The binder in this design exercise covers a long, mostly helical face of an A-kinase anchor protein 6-like protein from Euteleostomi. Leucines, isoleucines and methionines line that face, with charged and polar side chains among them. A structure prediction model supplies every structure and outcome here, and none of it has been measured in an assay.

The target sequence: METTENWTPPKAETDGLKLYLETHLSFKLNVDSHCALKEAVEEEGHQLLELIASHKAEGLRDMLRMIASQWKELQRQIKRQHSWILRALDTIKAEILATDVSVEGEDGTGSPK

The starting design, a 68-residue minibinder with three helices: MRSIRERFDIIREGIKELLRPQFEYKYGPNPPAAEEFREVAEELDRAFDALMDGDDEPARRFLRRLRR

This is the structural model for those sequences.
Amino acid sequence: METTENWTPPKAETDGLKLYLETHLSFKLNVDSHCALKEAVEEEGHQLLELIASHKAEGLRDMLRMIASQWKELQRQIKRQHSWILRALDTIKAEILATDVSVEGEDGTGSPK
Amino acid sequence: MRSIRERFDIIREGIKELLRPQFEYKYGPNPPAAEEFREVAEELDRAFDALMDGDDEPARRFLRRLRR
């Protein structure tokens, strides 16, 4: 009955999901913008390891390992956030489809703006 | 023609800039996050000074702090 003017978009498209998506995209862009710096630090570090005495090299090598490990963990976190967002969107879509069983053309699969 | 000291300086400052976004993401851009990053950056400075002198213990202590 009140489908055209009174229908309500699914609540799962709340400010919380939108904010999380925006934060995720901002974080991803920030991390991606540092990729060239990370590679430059690794290259400079490898060159320095060739120039210094081996007894001085262990601490520097450990520092370079830390950077590589943290970068890898950041990439994993970005992928986990991305996957969570996709699952949340799939859940919202499934809930919309389960509650709207019109055989006539439906153009109000509404998503809040 | 970079000297060894210059190479250490480049790596040290690069590491700081790579760590900065992680602190801002973890704590937000609040004053406590900036203070925590400053303390970490100062410890990194000391660790690199020691590395140049052949002492890697401050670097190992720094790395234990970050793994937490």
């Amino acid at each position: 009955m009140e489908t055209t003017e009174n229908w309500t978009p699914p609540k799962a498209e709340t400010d919380g999901l939108k904010l999380y998506l925006e934060t995720h995209l901002s974080f991803k862009l920030n991390v991606d913008s540092h990729c060239a710096l990370k590679e430059a630090v690794e290259e400079e570090g490898h060159q320095l390891l060739e120039l210094i005495a081996s007894h001085k090299a262990e601490g520097l090598r450990d520092m370079l390992r830390m950077i590589a490990s943290q970068w890898k963990e950041l990439q994993r976190q970005i992928k986990r956030q991305h996957s969570w967002i996709l699952r949340a969107l799939d859940t919202i879509k499934a809930e919309i489809l389960a509650t709207d069983v019109s055989v006539e053309g439906e153009d109000g699969t509404g998503s809040p703006k | 023609m970079r000297s060894i000291r210059e190479r250490f300086d480049i790596i040290r400052e690069g590491i700081k800039e790579l760590l900065r976004p992680q602190f801002e993401y973890k704590y937000g851009p609040n004053p406590p996050a900036a203070e925590e990053f400053r303390e970490v950056a100062e410890e990194l400075d000391r660790a690199f000074d020691a590395l140049m002198d052949g002492d890697d213990e401050p670097a190992r202590r720094f790395l234990r702090r970050l793994r937490r």

Its first helix runs along the target from L48 to F27, while the second and third gather around the target's M63. Edits always refer to the binder, and each mutant is compared with the template, the best design so far.

What happens when an aromatic ring in the second helix becomes a leucine? F48→L ranks lower and is set aside. The phenylalanine rests against the target's L60 and M63, whereas leucine reaches only M63. Small contact gains elsewhere do not make up the difference. Leucine is still hydrophobic, so the likely problem is reach: the ring spans a patch that the smaller side chain cannot.

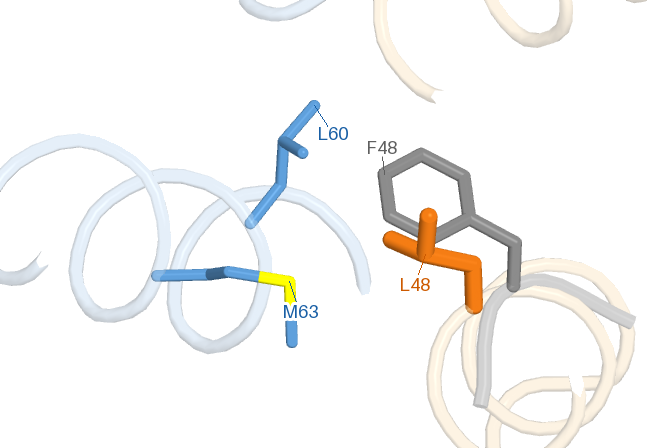
F48→L beside the target's L60 and M63, with the old side chain in gray, the new one in orange and target residues in blue. These views use one predicted model apiece and draw its polar contacts as dashes; the discussion ignores those that don't recur across predictions.

How does an amide compare with an acid in the third helix? D56→Q ranks far higher. The aspartate only grazes the target's E58 and G59. Glutamine lies against the target's K56 and hydrogen-bonds to the backbone of K56 and G59. Those bonds may contribute, and so may the removal of a negative charge from beside the acidic E58. This mutant becomes the template.

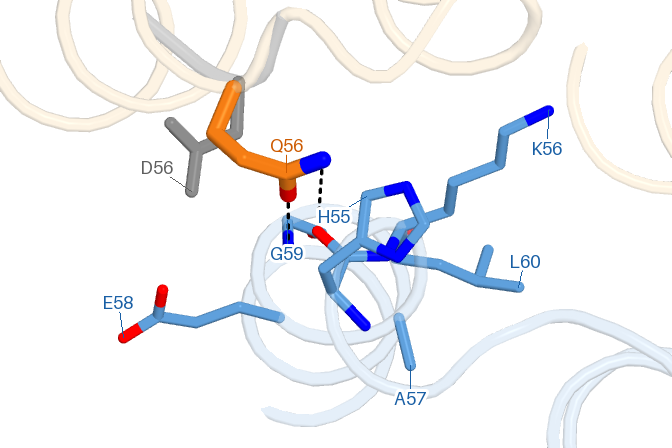
D56→Q and the target stretch from H55 to L60.

Can one ring stand in for another at position 62? F62→H is expected to hurt badly and is dropped. The phenylalanine sits against the target's M63, but with histidine the model cannot place the binder with confidence, so there are no new contacts to interpret. A smaller, more polar ring is plausibly a poor partner for methionine, and it might also unsettle the binder's own core.

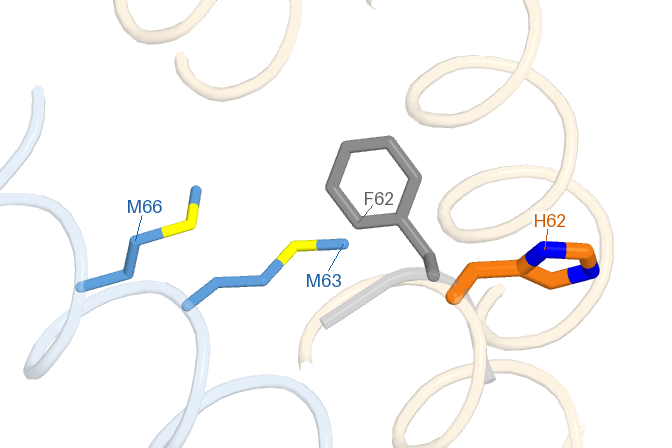
F62→H near the target's M63 and M66.

What does a charge reversal in the first helix do? E17→K leaves the ranking about where it was, and the template keeps its glutamate. That residue only brushes the target's H34 and L37. Lysine settles against L37, presumably through its hydrocarbon stem, while the binder's Y25 loses touch with the target's Q77. Neither charge seems to have an advantage in this template.

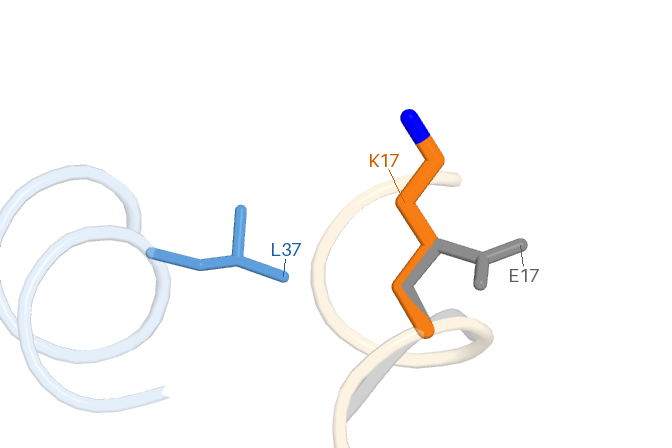
E17→K next to the target's L37.

And if the histidine at 62 comes with two basic residues? The mutant carrying E24→R, L44→K and F62→H ranks far lower and is discarded. In the template, the binder's E24 skims the target's N30, and its L44 and F62 both lean on the target's M63. The mutant has no reliable predicted placement. Lysine looks ill-suited to that greasy spot, but F62→H causes such a collapse alone, so we learn little about the other edits.

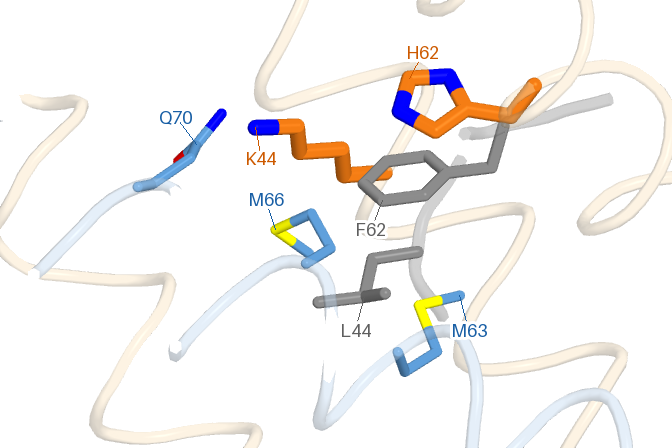
L44→K and F62→H, laid onto the earlier design's pose, with the target's M63, M66 and Q70.

What comes of replacing two prolines and a leucine? Together, P21→V, P29→T and L66→I rank higher, and all three enter the template. Proline 21 touches the target's H34, and valine keeps that contact while also reaching the target's W71. Position 29, in a loop, has no lasting target contact either way, and isoleucine 66 meets the target's M66 just as leucine does.

Elsewhere, the binder's E17 now hydrogen-bonds to the target's H34 and its I10 meets the target's E44, while its L18 and Q22 lose the target's V41 and L74, respectively. Valine is a tempting explanation, since it adds hydrophobic contact and restores a backbone NH within a helix, but no mutant separates the three edits.

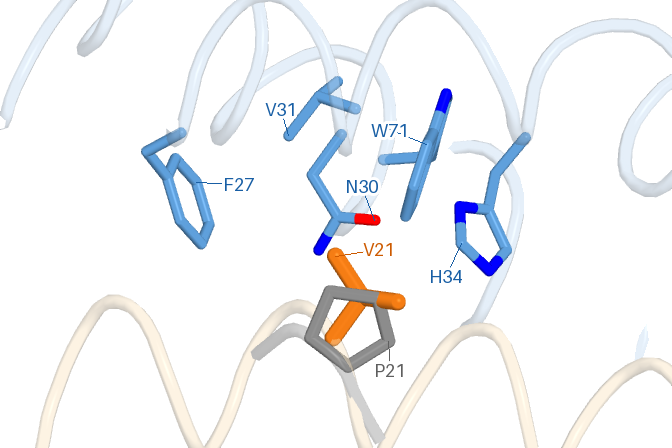
P21→V among the target's F27, N30, V31, H34 and W71.

How does the design respond to swapping three charged residues? With R7→D, E24→F and R68→V, it ranks about the same, so the template stands. The binder's R7 forms a salt bridge with the target's E44, hydrogen-bonds to its Q47 and lies along its L48 and L51. Aspartate keeps only L48 and puts a negative charge close to E44. Neither the new F24 nor V68 holds on to the target. The contacts do not explain the level result: either R7 matters less than it appears to, or the other edits compensate.

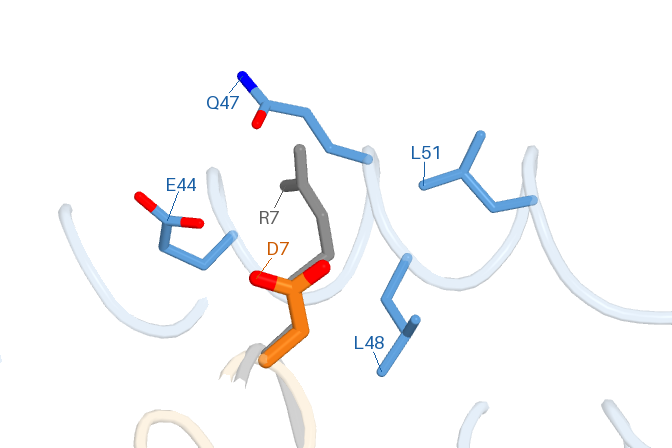
R7→D facing the target's E44, Q47, L48 and L51.

Does it matter which basic residue ends the chain? R68→K makes no appreciable difference and is not kept. Neither side chain has a persistent contact with the target, which fits a conservative swap on a loose tail.

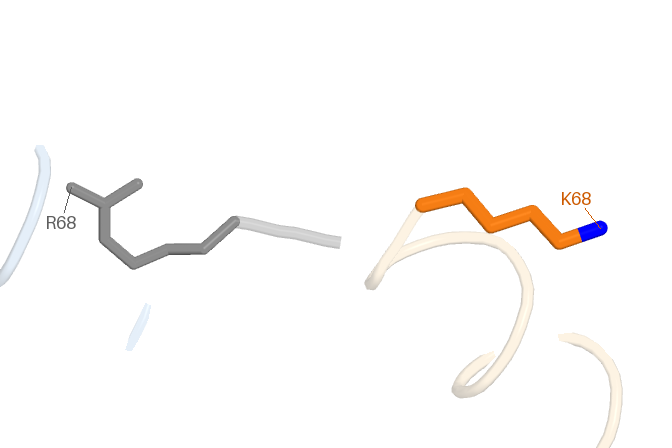
R68→K, with the old binder laid onto the new pose and no target residue close enough to draw.

What about reshaping the middle of the first helix? The combination of I11→N, G14→W and I15→Y is expected to hurt and is left behind. Isoleucine 11 fits against the target's E44, G45, L48 and L60, of which asparagine retains only E44 and L48. Tryptophan covers the target's L37, A40, V41 and E44, where glycine makes hardly any contact. Tyrosine preserves isoleucine 15's contacts with the target's M63 and I67 and adds a hydrogen bond to the M63 backbone.

Meanwhile, the binder's R2 loses its salt bridge and its I4 comes away from the target's L48. The polar asparagine may be at fault, or the large rings may lever the helix out of position. Either way, adding contacts does not guarantee a better design.

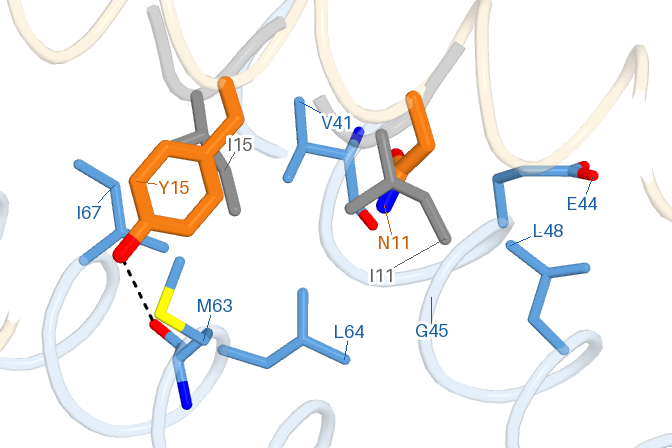
I11→N and I15→Y with target residues including E44, L48, M63 and I67.

What follows from one edit in each helix? Y25→A, L51→H and A59→S send the ranking sharply down, and none is kept. The binder's Y25 nestles among the target's F27, L74 and I78 and hydrogen-bonds to its Q81. Alanine keeps only F27 of these, though its backbone picks up hydrogen bonding to the target's T4. Histidine 51 stays against the target's G59, like the leucine before it, and bonds to the target's K56 backbone. Serine 59, like alanine, hardly engages the target. Losing the tyrosine's bulk is the most visible cost, though it is not tested alone.

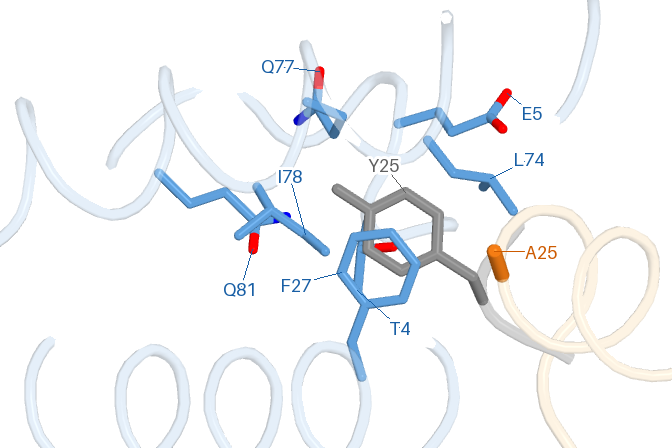
Y25→A with target residues including T4, F27, L74, I78 and Q81.

How do two isoleucines and a glutamine fare? The mutant with E17→I, A47→Q and R68→I ranks far below the template, which stays as it is. By now the binder's E17 touches the target's H34 and L37 and hydrogen-bonds to H34, and isoleucine keeps only L37. Position 47 remains at the fringe of the target's M63, and position 68 remains free of the target. The lost H34 bond may matter, although lysine at 17 is tolerated in the earlier template, which lacks that bond. Glutamine 47 could also crowd the binder's helices, so the cause stays open.

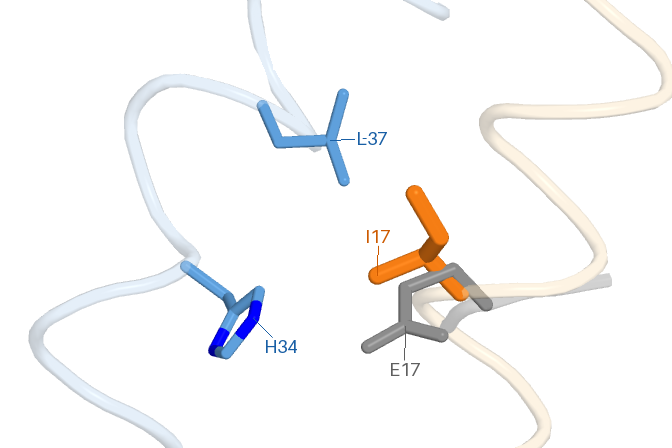
E17→I beside the target's H34 and L37.

What does position 48 make of a long, charged side chain? F48→R is expected to hurt a great deal and is rejected. The phenylalanine's contacts with the target's L60 and M63 vanish, and arginine finds no stable replacement. The first helix is affected too, with I11 losing the target's L60 and L18 losing its I67. Taken with the leucine result, this suggests that the site needs both size and hydrophobic character.

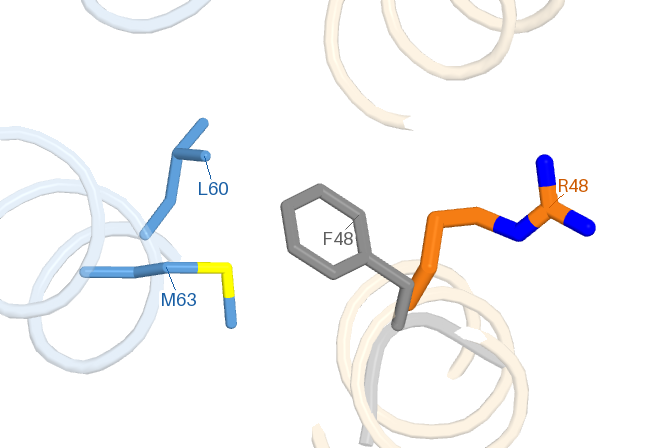
F48→R near the target's L60 and M63.

How does a hydrocarbon side chain do at position 56? Q56→L ranks about level with the template, so glutamine stays. In this template it hydrogen-bonds to the backbone of the target's G59. Leucine cannot make that bond and rests on the target's H55 instead. Since both neutral residues serve, the large gain from D56→Q may owe more to removing the aspartate than to any particular hydrogen bond.

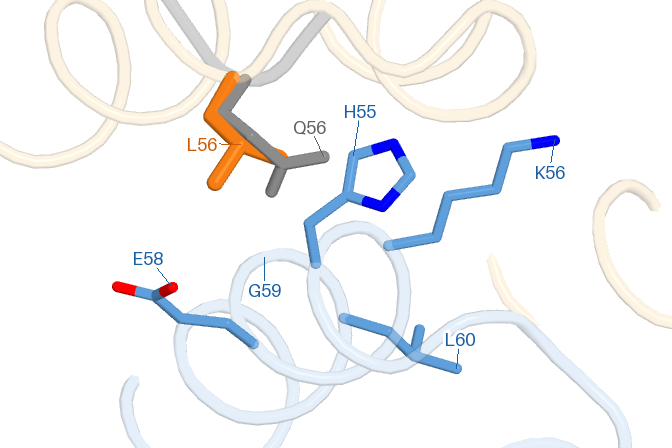
Q56→L with the target's H55, K56, E58, G59 and L60.

Are arginine and lysine interchangeable near the start of the chain? R2→K has no real effect on the ranking and is not adopted. Both form a salt bridge with the target's E44, so either positive group appears adequate.

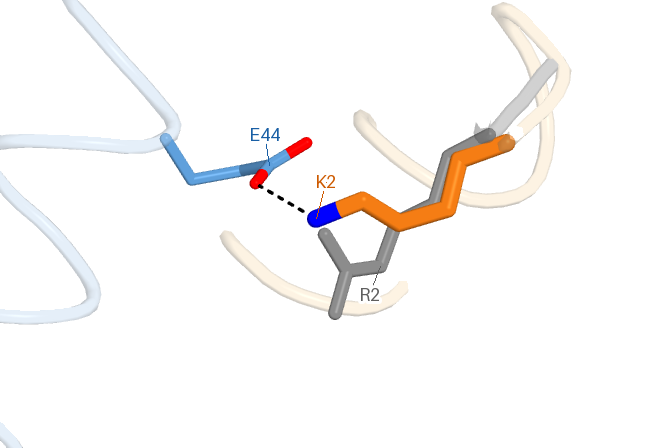
R2→K and the target's E44.

What if a leucine in the first helix branches closer to the backbone? L19→I comes out roughly even, and leucine stays. It lies against the target's M66 and I67, which isoleucine only grazes. A snug fit to those residues seems dispensable, at least while the side chain remains hydrophobic.

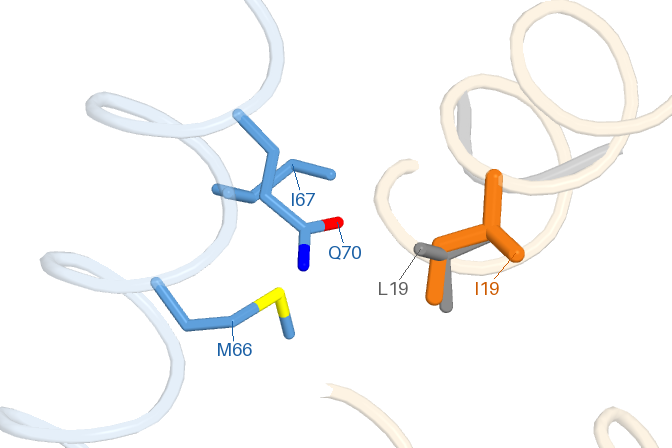
L19→I near the target's M66, I67 and Q70.

What happens when an amide gives way to a sulfur-containing chain? Q22→M ranks much like the template and is not carried forward. Glutamine touches the target's Q70 and hydrogen-bonds to it. Methionine gives up the bond but spreads across the target's Q70, W71 and L74. The added hydrophobic contact plausibly offsets the lost polar one.

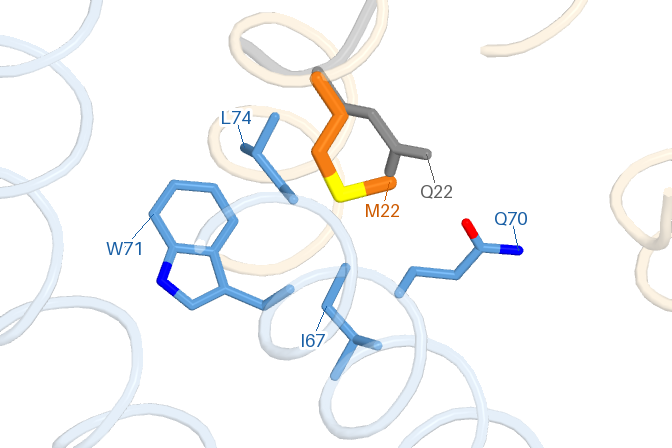
Q22→M among the target's I67, Q70, W71 and L74.

How does an acid behave at position 19? L19→E ranks lower, leaving the template unchanged. Glutamate keeps leucine's contact with the target's I67 but loses its M66, and the binder's I10 and I11 lose the target's E44 and L60, respectively. Because isoleucine loosens the local fit without penalty, the likelier cost is placing a charge against a hydrophobic surface.

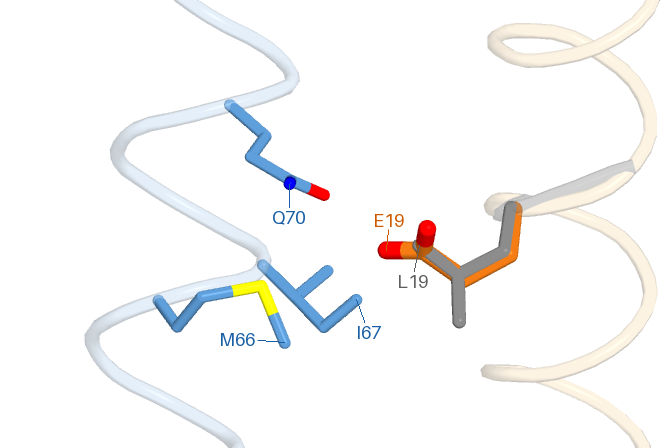
L19→E near the target's M66, I67 and Q70.

The best design overall carries D56→Q, P21→V, P29→T and L66→I. It ranks far higher than the start, and its interface is predicted with confidence.

Its sequence: MRSIRERFDIIREGIKELLRVQFEYKYGTNPPAAEEFREVAEELDRAFDALMDGDQEPARRFLRRIRR

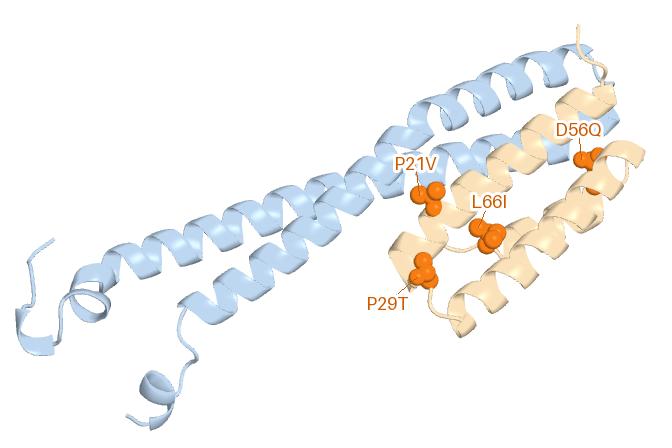
The whole final complex, with the target in pale blue, the binder in pale orange and side chains that differ from the start as orange spheres.

Above all, the predictions favor large hydrophobic side chains around the target's L60 and M63. Phenylalanine at binder positions 48 and 62 outranks every replacement tried, and L44 shares that patch. Along the first helix, I11, I15, L18, V21 and Y25 cover the target from L48 through I67 and W71 to I78, though the evidence for them comes from contacts and combined edits. Position 19 does best with a hydrophobic residue, either leucine or isoleucine.

At position 56, near the target's E58, the predictions favor a neutral side chain such as glutamine or leucine. Glutamate 17 is a reasonable partner for the target's H34, and there is latitude elsewhere: glutamine or methionine at 22, and arginine or lysine at 2 and 68. The choices to avoid are an acid at 19 or 56, a smaller or charged residue at 48, and histidine at 62.